User: These are the two chains.
Target, the CRP-like protein Clp from Pseudomonadota (possibly one domain of it): MPDGMSPRQNGLLRALPDDELERLLPGLEPIDMPLGQVLYESGSQLRHVYFPTTSIVSLLYVMKDGASAEIAVVGNEGMVGVALFMGGETTTSRSVVQSAGHAYRLKGQFLRDEFTRAASMQYLLLRYTQALLTQMAQTAVCNRHHSIDQQLCRWLLLSLDRLSSNRLTMTQELIANMLGVRREGVTEAAGKLQVDGLIHYNRGHIEVLDRPKLEARSCECYQVVKTEFDRLLPEVNAR
Starting binder, a 69-residue minibinder: SSKRRKRLRILYYLMEFLFELFAKYFDDDDDDDDDDDDEADEEVAEILKRLLKIFEKITEKIIEEDKEQ
Where does the binder sit, and how is each replacement judged?

Model: The binder is modelled as two helices joined by a loop. Helix 1 lays a greasy face, including Leu8, Met15, Phe22 and Phe26, along the target's helices near Phe115, Leu126, Leu133 and Ala137, and its far end reaches strand residues such as Tyr61 and Ile71. Helix 2 adds Phe55 near Leu133 and Glu56 beside Arg231. Asp41, at its start, meets the target's Arg144 and His145. Nothing here was measured in a lab: the structures are computed, and each effect is read from how a structure prediction model rates the interface. The parent sequence is always the best design so far.

User: Is predicted binding gained or reduced with M15L+I63V+D66Y?

Model: Reduced, according to the prediction, so the parent sequence stays. In helix 1, Leu15 keeps Met15's contacts with the target's Ala83, Met86 and Leu133. Late in helix 2, Val63 still packs on Tyr123, and Tyr66 gains a contact with Ala119 that Asp66 hardly made. The contacts don't explain the loss, and the three replacements can't be separated.

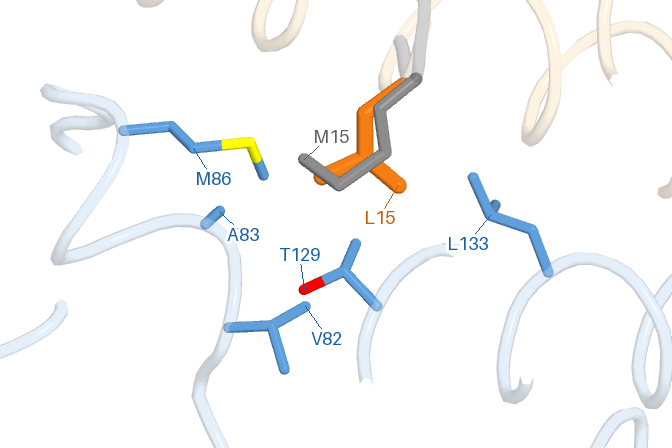
M15L beside the target's Ala83, Met86 and Leu133, with the old side chain in gray, the new one in orange and target residues in blue. Here and below, any dashes link polar atoms that lie close in one sampled model; the description keeps to bonds found in a majority of the models.

User: Does the A45S+L48A variant, altered in helix 2, hold on to the target more tightly?

Model: Seemingly not; its predicted grip stays similar, and the parent sequence is kept. Leu48 packs on the target's Ala137, while the smaller Ala48 has no steady contact. Residue 45 grazes Val141 as either Ala or Ser. Elsewhere, Glu56 picks up a hydrogen bond to Gln130 as Leu18 lets go of Leu133, so gains and losses may roughly cancel.

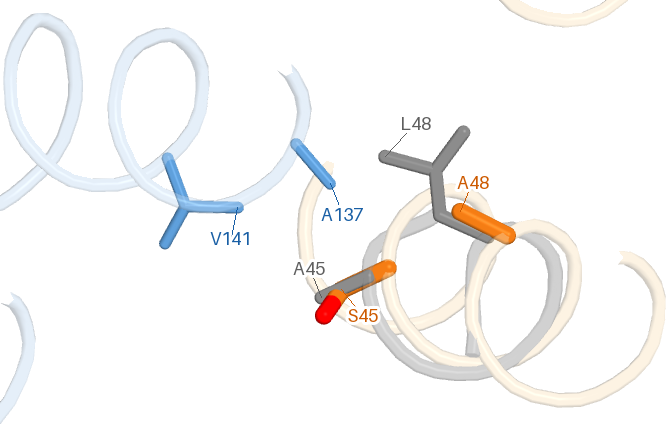
L48A and A45S near the target's Ala137 and Val141.

User: Tell me if L8R+D27E compromises predicted binding. One site is early in helix 1, the other at its end.

Model: Yes, it is badly compromised in the prediction, and the parent sequence stands. Leu8 sits against the target's Phe115 and Leu126, and Asp27 against Met63. In the mutant, the model can't settle where Arg8 or Glu27 goes. A likely reason is that a charged Arg suits that greasy spot poorly, though D27E came with it.

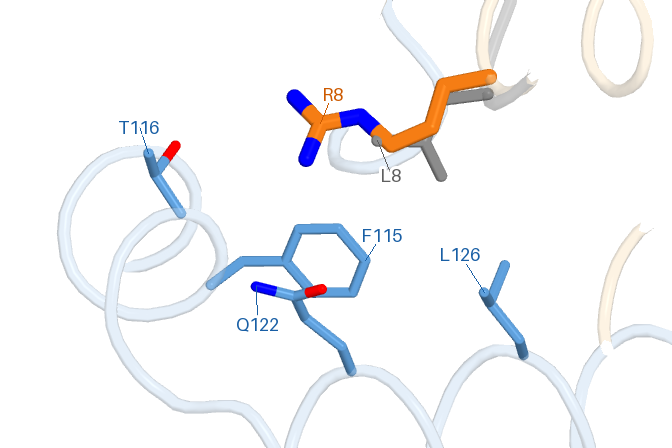
L8R near the target's Phe115, Gln122 and Leu126.

User: Is predicted binding gained or reduced with D27E+D41W?

Model: Gained, by the model's reckoning, and this mutant becomes the parent sequence. Asp27 packs on the target's Met63; Glu27 instead packs on Tyr61 and hydrogen-bonds to it. Asp41 has a salt bridge with Arg144 and a hydrogen bond to His145, which Trp41 exchanges for packing on both. Perhaps Trp's broad aromatic surface makes up for the lost charge, but the two replacements weren't tried apart.

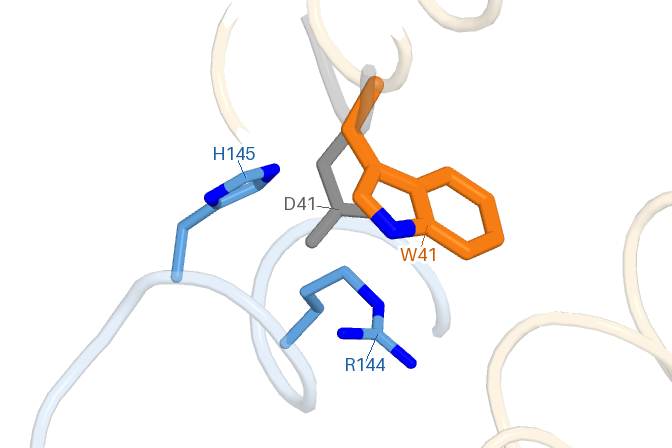
D41W beside the target's Arg144 and His145.

User: Does the Y25A+E27M variant, altered near the end of helix 1, hold on more tightly?

Model: Seemingly not; its predicted grip loosens, and the parent sequence is unchanged. Tyr25 packs on the target's Ala140, Val141 and Arg144, whereas Ala25 only brushes Ala140. Met27 still packs on Tyr61 but loses Glu27's hydrogen bond. The small Ala probably leaves too much surface uncovered, though Met27 may share the blame.

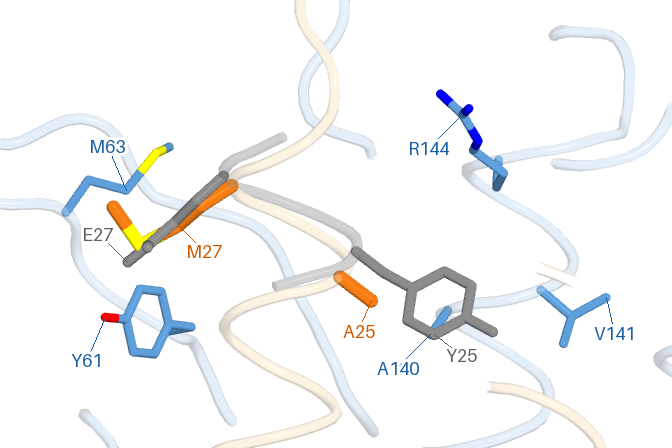
Y25A and E27M near the target's Tyr61, Ala140, Val141 and Arg144.

User: Tell me if M15L+W41Y+F55S compromises predicted binding.

Model: Yes, the model expects a large loss, so the parent sequence remains. Leu15 keeps Met15's contacts and adds the target's Met136. Tyr41 still packs on His145 but swaps Arg144 for Val141. In helix 2, Phe55 packs on Met86, Thr129, Gln130 and Leu133; Ser55 keeps only a hydrogen bond to Gln130. Losing that large greasy ring is a plausible cause, but not an isolated one.

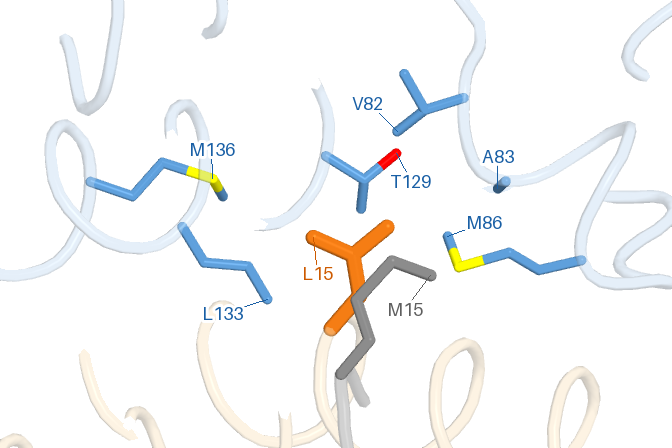
M15L beside the target's Ala83, Met86, Leu133 and Met136.

User: Is predicted binding gained or reduced with E27D+E56M?

Model: Sharply reduced in the prediction; the parent sequence stays. Glu27 packs on and hydrogen-bonds to the target's Tyr61. Glu56, midway along helix 2, has a hydrogen bond to Gln130 and a salt bridge with Arg231, despite Glu228 nearby. The model places neither new side chain with confidence. Met56 can't pair with Arg231's charge, which may matter, but E27D is a second suspect.

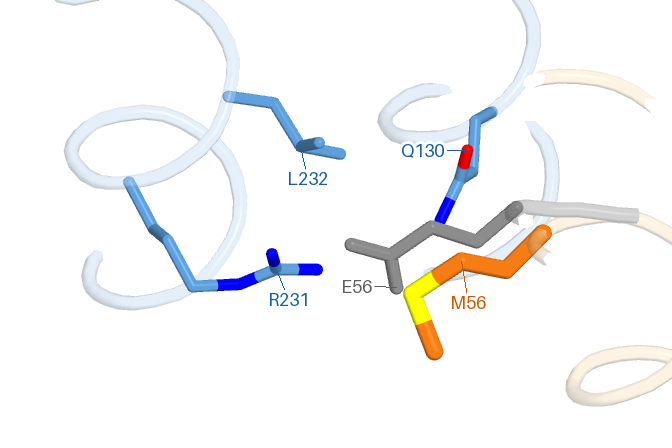
E56M near the target's Gln130 and Arg231.

User: Does the L18V+E27D variant, with both changes in helix 1, hold on to the target more tightly?

Model: Seemingly not; its predicted grip loosens greatly, and the parent sequence is kept. Leu18 only grazes the target's Leu133, and Val18 has no steady contact at all. Asp27 loses Glu27's hold on Tyr61 and just brushes Met63 and Lys64. The shorter acid may reach too little, although L18V is present too.

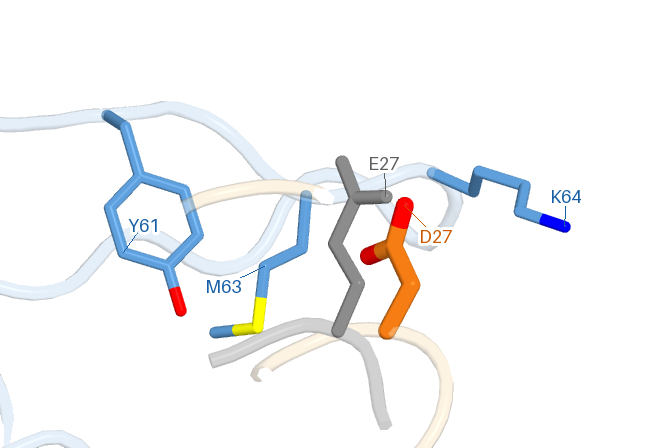
E27D near the target's Tyr61, Met63 and Lys64.

User: Tell me if M15V+D30K compromises predicted binding. Residue 30 is in the loop.

Model: It doesn't; it strengthens it in the prediction, and this mutant is the new parent sequence. Val15 packs only on the target's Leu133, giving up Ala83 and Met86. Asp30 touches nothing steadily, and Lys30 merely grazes Arg144. Around them, Tyr12 reaches Gly87, Leu18 packs on Leu133 and Glu27 adds Met63. The direct contacts don't account for the gain, and neither replacement can claim it alone.

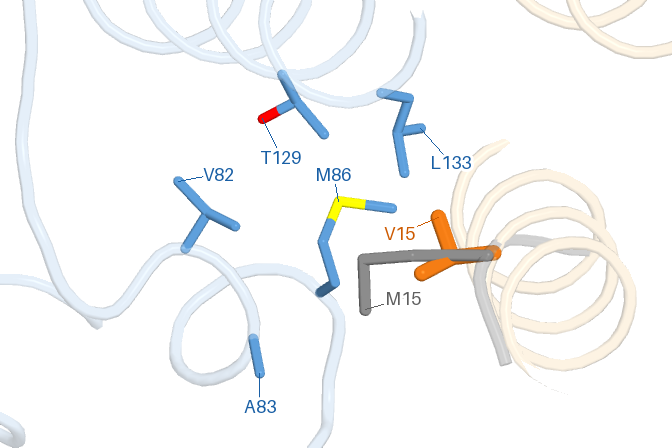
M15V beside the target's Ala83, Met86 and Leu133.

User: Is predicted binding gained or reduced with F22V+W41A?

Model: Reduced, the model suggests, so the parent sequence holds. Phe22, in helix 1, packs on the target's Met136 and Ala137; Val22 only skims that area. Trp41 covers Arg144 and His145, while Ala41 keeps just Arg144. Both replacements shrink a large aromatic side chain, which probably costs packing, but their shares can't be told apart.

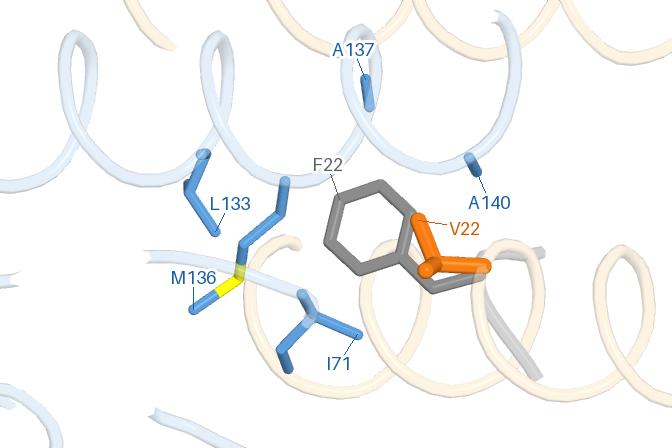
F22V near the target's Ile71, Met136, Ala137 and Ala140.

User: Does the A23P+E56S+I63P variant hold on more tightly?

Model: Seemingly not; a much weaker grip is predicted, and the parent sequence stays. Ala23 packs on the target's Tyr61, Ile63 on Tyr123, and Glu56 bonds with Gln130 and Arg231. None of the three new side chains gets a dependable position. Proline tends to disrupt helices, and here it enters both, which likely hurts; E56S also removes a charge.

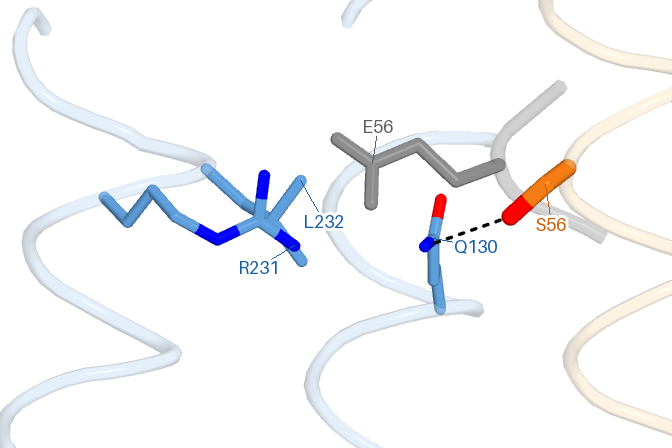
E56S near the target's Gln130 and Arg231.

User: Tell me if A23G+K24E+V44L compromises predicted binding.

Model: It doesn't; the model rates it stronger, and it becomes the parent sequence. Gly23 only brushes the target's Tyr61, on which Ala23 packs. Residue 24 in helix 1 and residue 44 in helix 2 have no steady target contact before or after. Glu27 even loses its hydrogen bond to Tyr61. The contacts leave this gain unexplained, and it belongs to the three together.

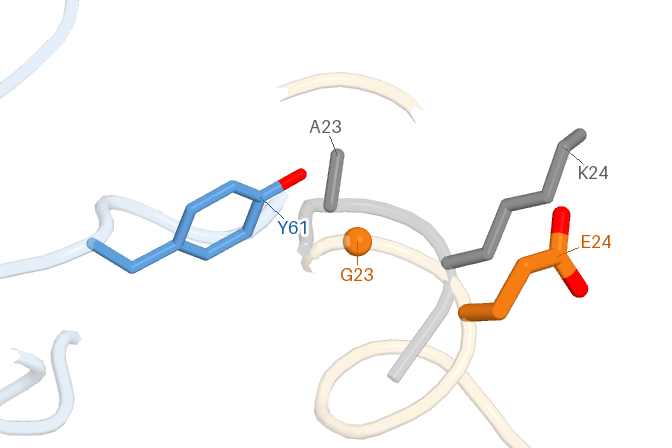
A23G and K24E near the target's Tyr61.

User: Is predicted binding gained or reduced with R4Y+L8F, both early in helix 1?

Model: Heavily reduced in the prediction; the parent sequence is retained. Arg4 hydrogen-bonds to the target's Gln122, and Leu8 packs on Phe115 and Leu126. The model finds no reliable place for Tyr4 or Phe8. Phe is greasy like Leu but bulkier, so size may be the trouble at residue 8, though R4Y could contribute.

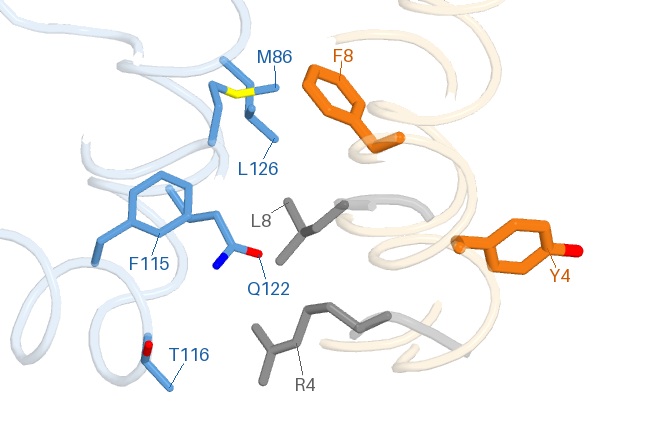
R4Y and L8F, laid onto the earlier design's pose, near the target's Phe115, Gln122 and Leu126.

User: Does the R4I+F26L+D28L variant hold on to the target more tightly?

Model: Seemingly not; its predicted grip loosens, and the parent sequence stays. Ile4 loses Arg4's hydrogen bond to Gln122. Near the end of helix 1, Phe26 packs on the target's Tyr61, Met63, Ala69, Ile71, Ala140 and Asn143, but Leu26 keeps only Tyr61 and Asn143. In the loop, Asp28 forms a salt bridge with Arg144 that uncharged Leu28 cannot. Any of these losses could contribute.

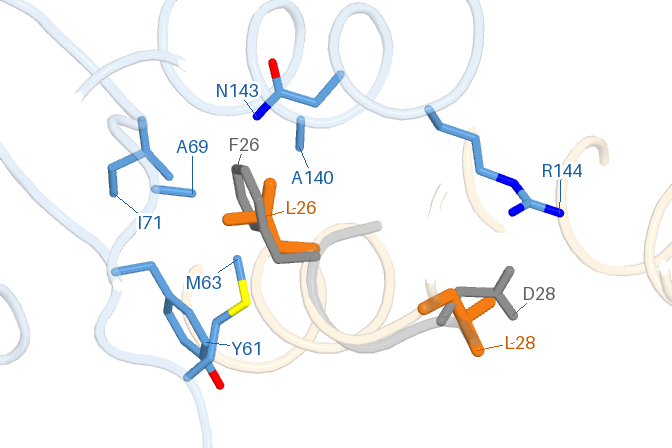
F26L and D28L near the target's Tyr61, Ile71, Asn143 and Arg144.

User: Tell me if F19M+F26A compromises predicted binding.

Model: Yes, severely, by the model's estimate, and the parent sequence is kept. Phe19, in helix 1, packs on the target's Thr92; Met19 turns to Ile71 and Met136. Ala26 only brushes Ala140 and Asn143, abandoning the rest of Phe26's broad contact. So much lost greasy surface is a likely cause, with F19M's part unknown.

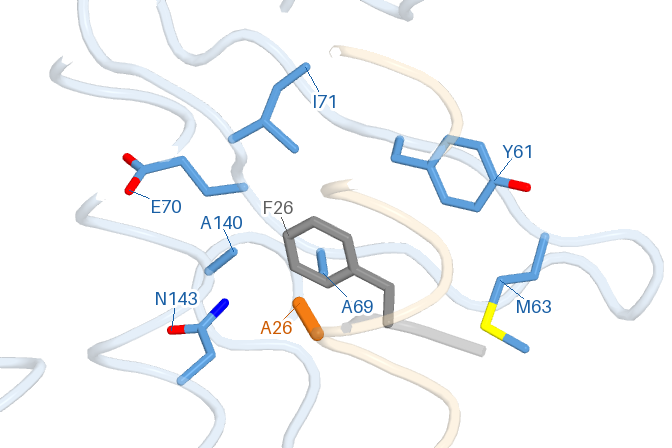
F26A near the target's Tyr61, Met63, Ile71 and Ala140.

User: Is predicted binding gained or reduced with L18H+F22V+A40Q?

Model: Neither; it's about unchanged in the prediction, so the parent sequence remains. His18 still packs on the target's Leu133, adds Ala137 and hydrogen-bonds to Leu133's backbone. Val22 keeps Ala137 but loses Ile71 and Met136. Residue 40, ahead of Trp41, has no steady contact as Ala or Gln. His18's new contacts may offset what Val22 gives up.

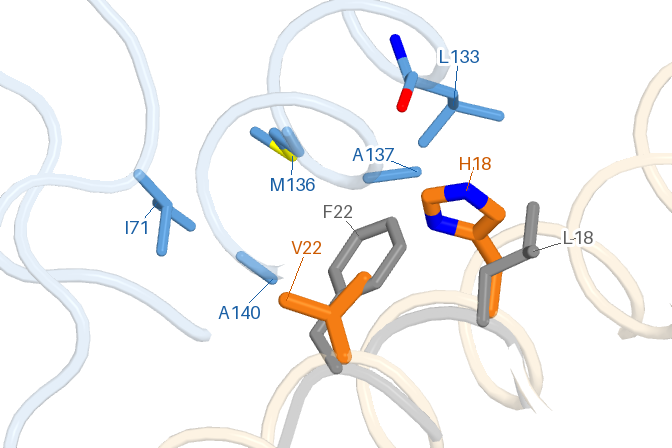
L18H and F22V near the target's Leu133, Met136 and Ala137.

User: Does the F19L+Y25L+F26I variant hold on more tightly?

Model: Seemingly not; a weaker grip is predicted, and the parent sequence stands. Leu19 trades the target's Thr92 for Met136. Leu25 keeps Ala140 but drops Val141 and Arg144, and Ile26 keeps only Tyr61 and Ile71. Three aromatic rings go at once, so lost packing surface is the probable reason, without a single culprit.

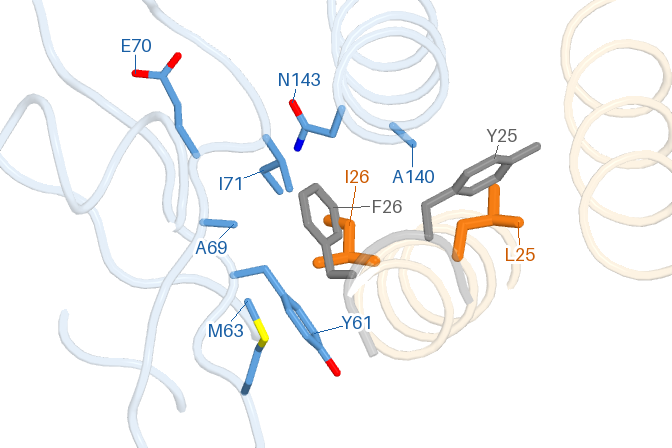
Y25L and F26I near the target's Tyr61, Ile71, Ala140 and Asn143.

User: Which design comes out best overall, and what does this target want from a binder?

Model: The best is the A23G+K24E+V44L mutant, which also carries D27E, D41W, M15V and D30K. It is predicted to be far better than the start, though whether it really binds is unknown.
Best design: SSKRRKRLRILYYLVEFLFELFGEYFEDDKDDDDDDDDEAWEELAEILKRLLKIFEKITEKIIEEDKEQ

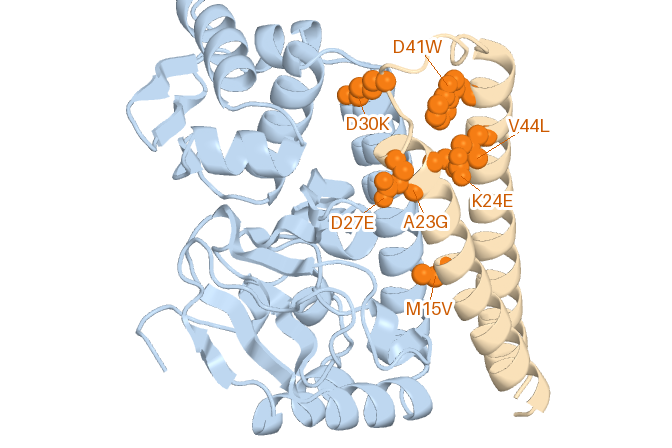
The whole final complex, with the target in pale blue, the binder in pale orange and side chains that differ from the start as orange spheres.

The predictions favor a greasy, well-filled helix 1. Keep Leu at residue 8 against the target's Phe115 and Leu126: mutants with charged Arg or bulkier Phe there both fell far. Keep the aromatics Tyr25 and Phe26 across Tyr61, Ile71, Ala140 and Arg144, since every mutant with a smaller side chain at either lost ground. Phe22 is less strict: Val came with a loss once and no change once. Val15 is in the best design, although its contacts don't show why.

On helix 2, the predictions favor large side chains at residues 41 and 55: Trp over Arg144 and His145, and Phe against Leu133. They also favor acids near the target's charges and polar groups: Glu56 for Arg231 and Gln130, Asp28 for Arg144, and Glu27, rather than the shorter Asp, beside Tyr61 and Lys64. Arg4, bonded to Gln122, is also worth keeping.

Avoid proline within the helices, charge in the greasy contacts, and trimming the large aromatics. Most of these replacements were tried in company, so each lesson is a lean, not a proof.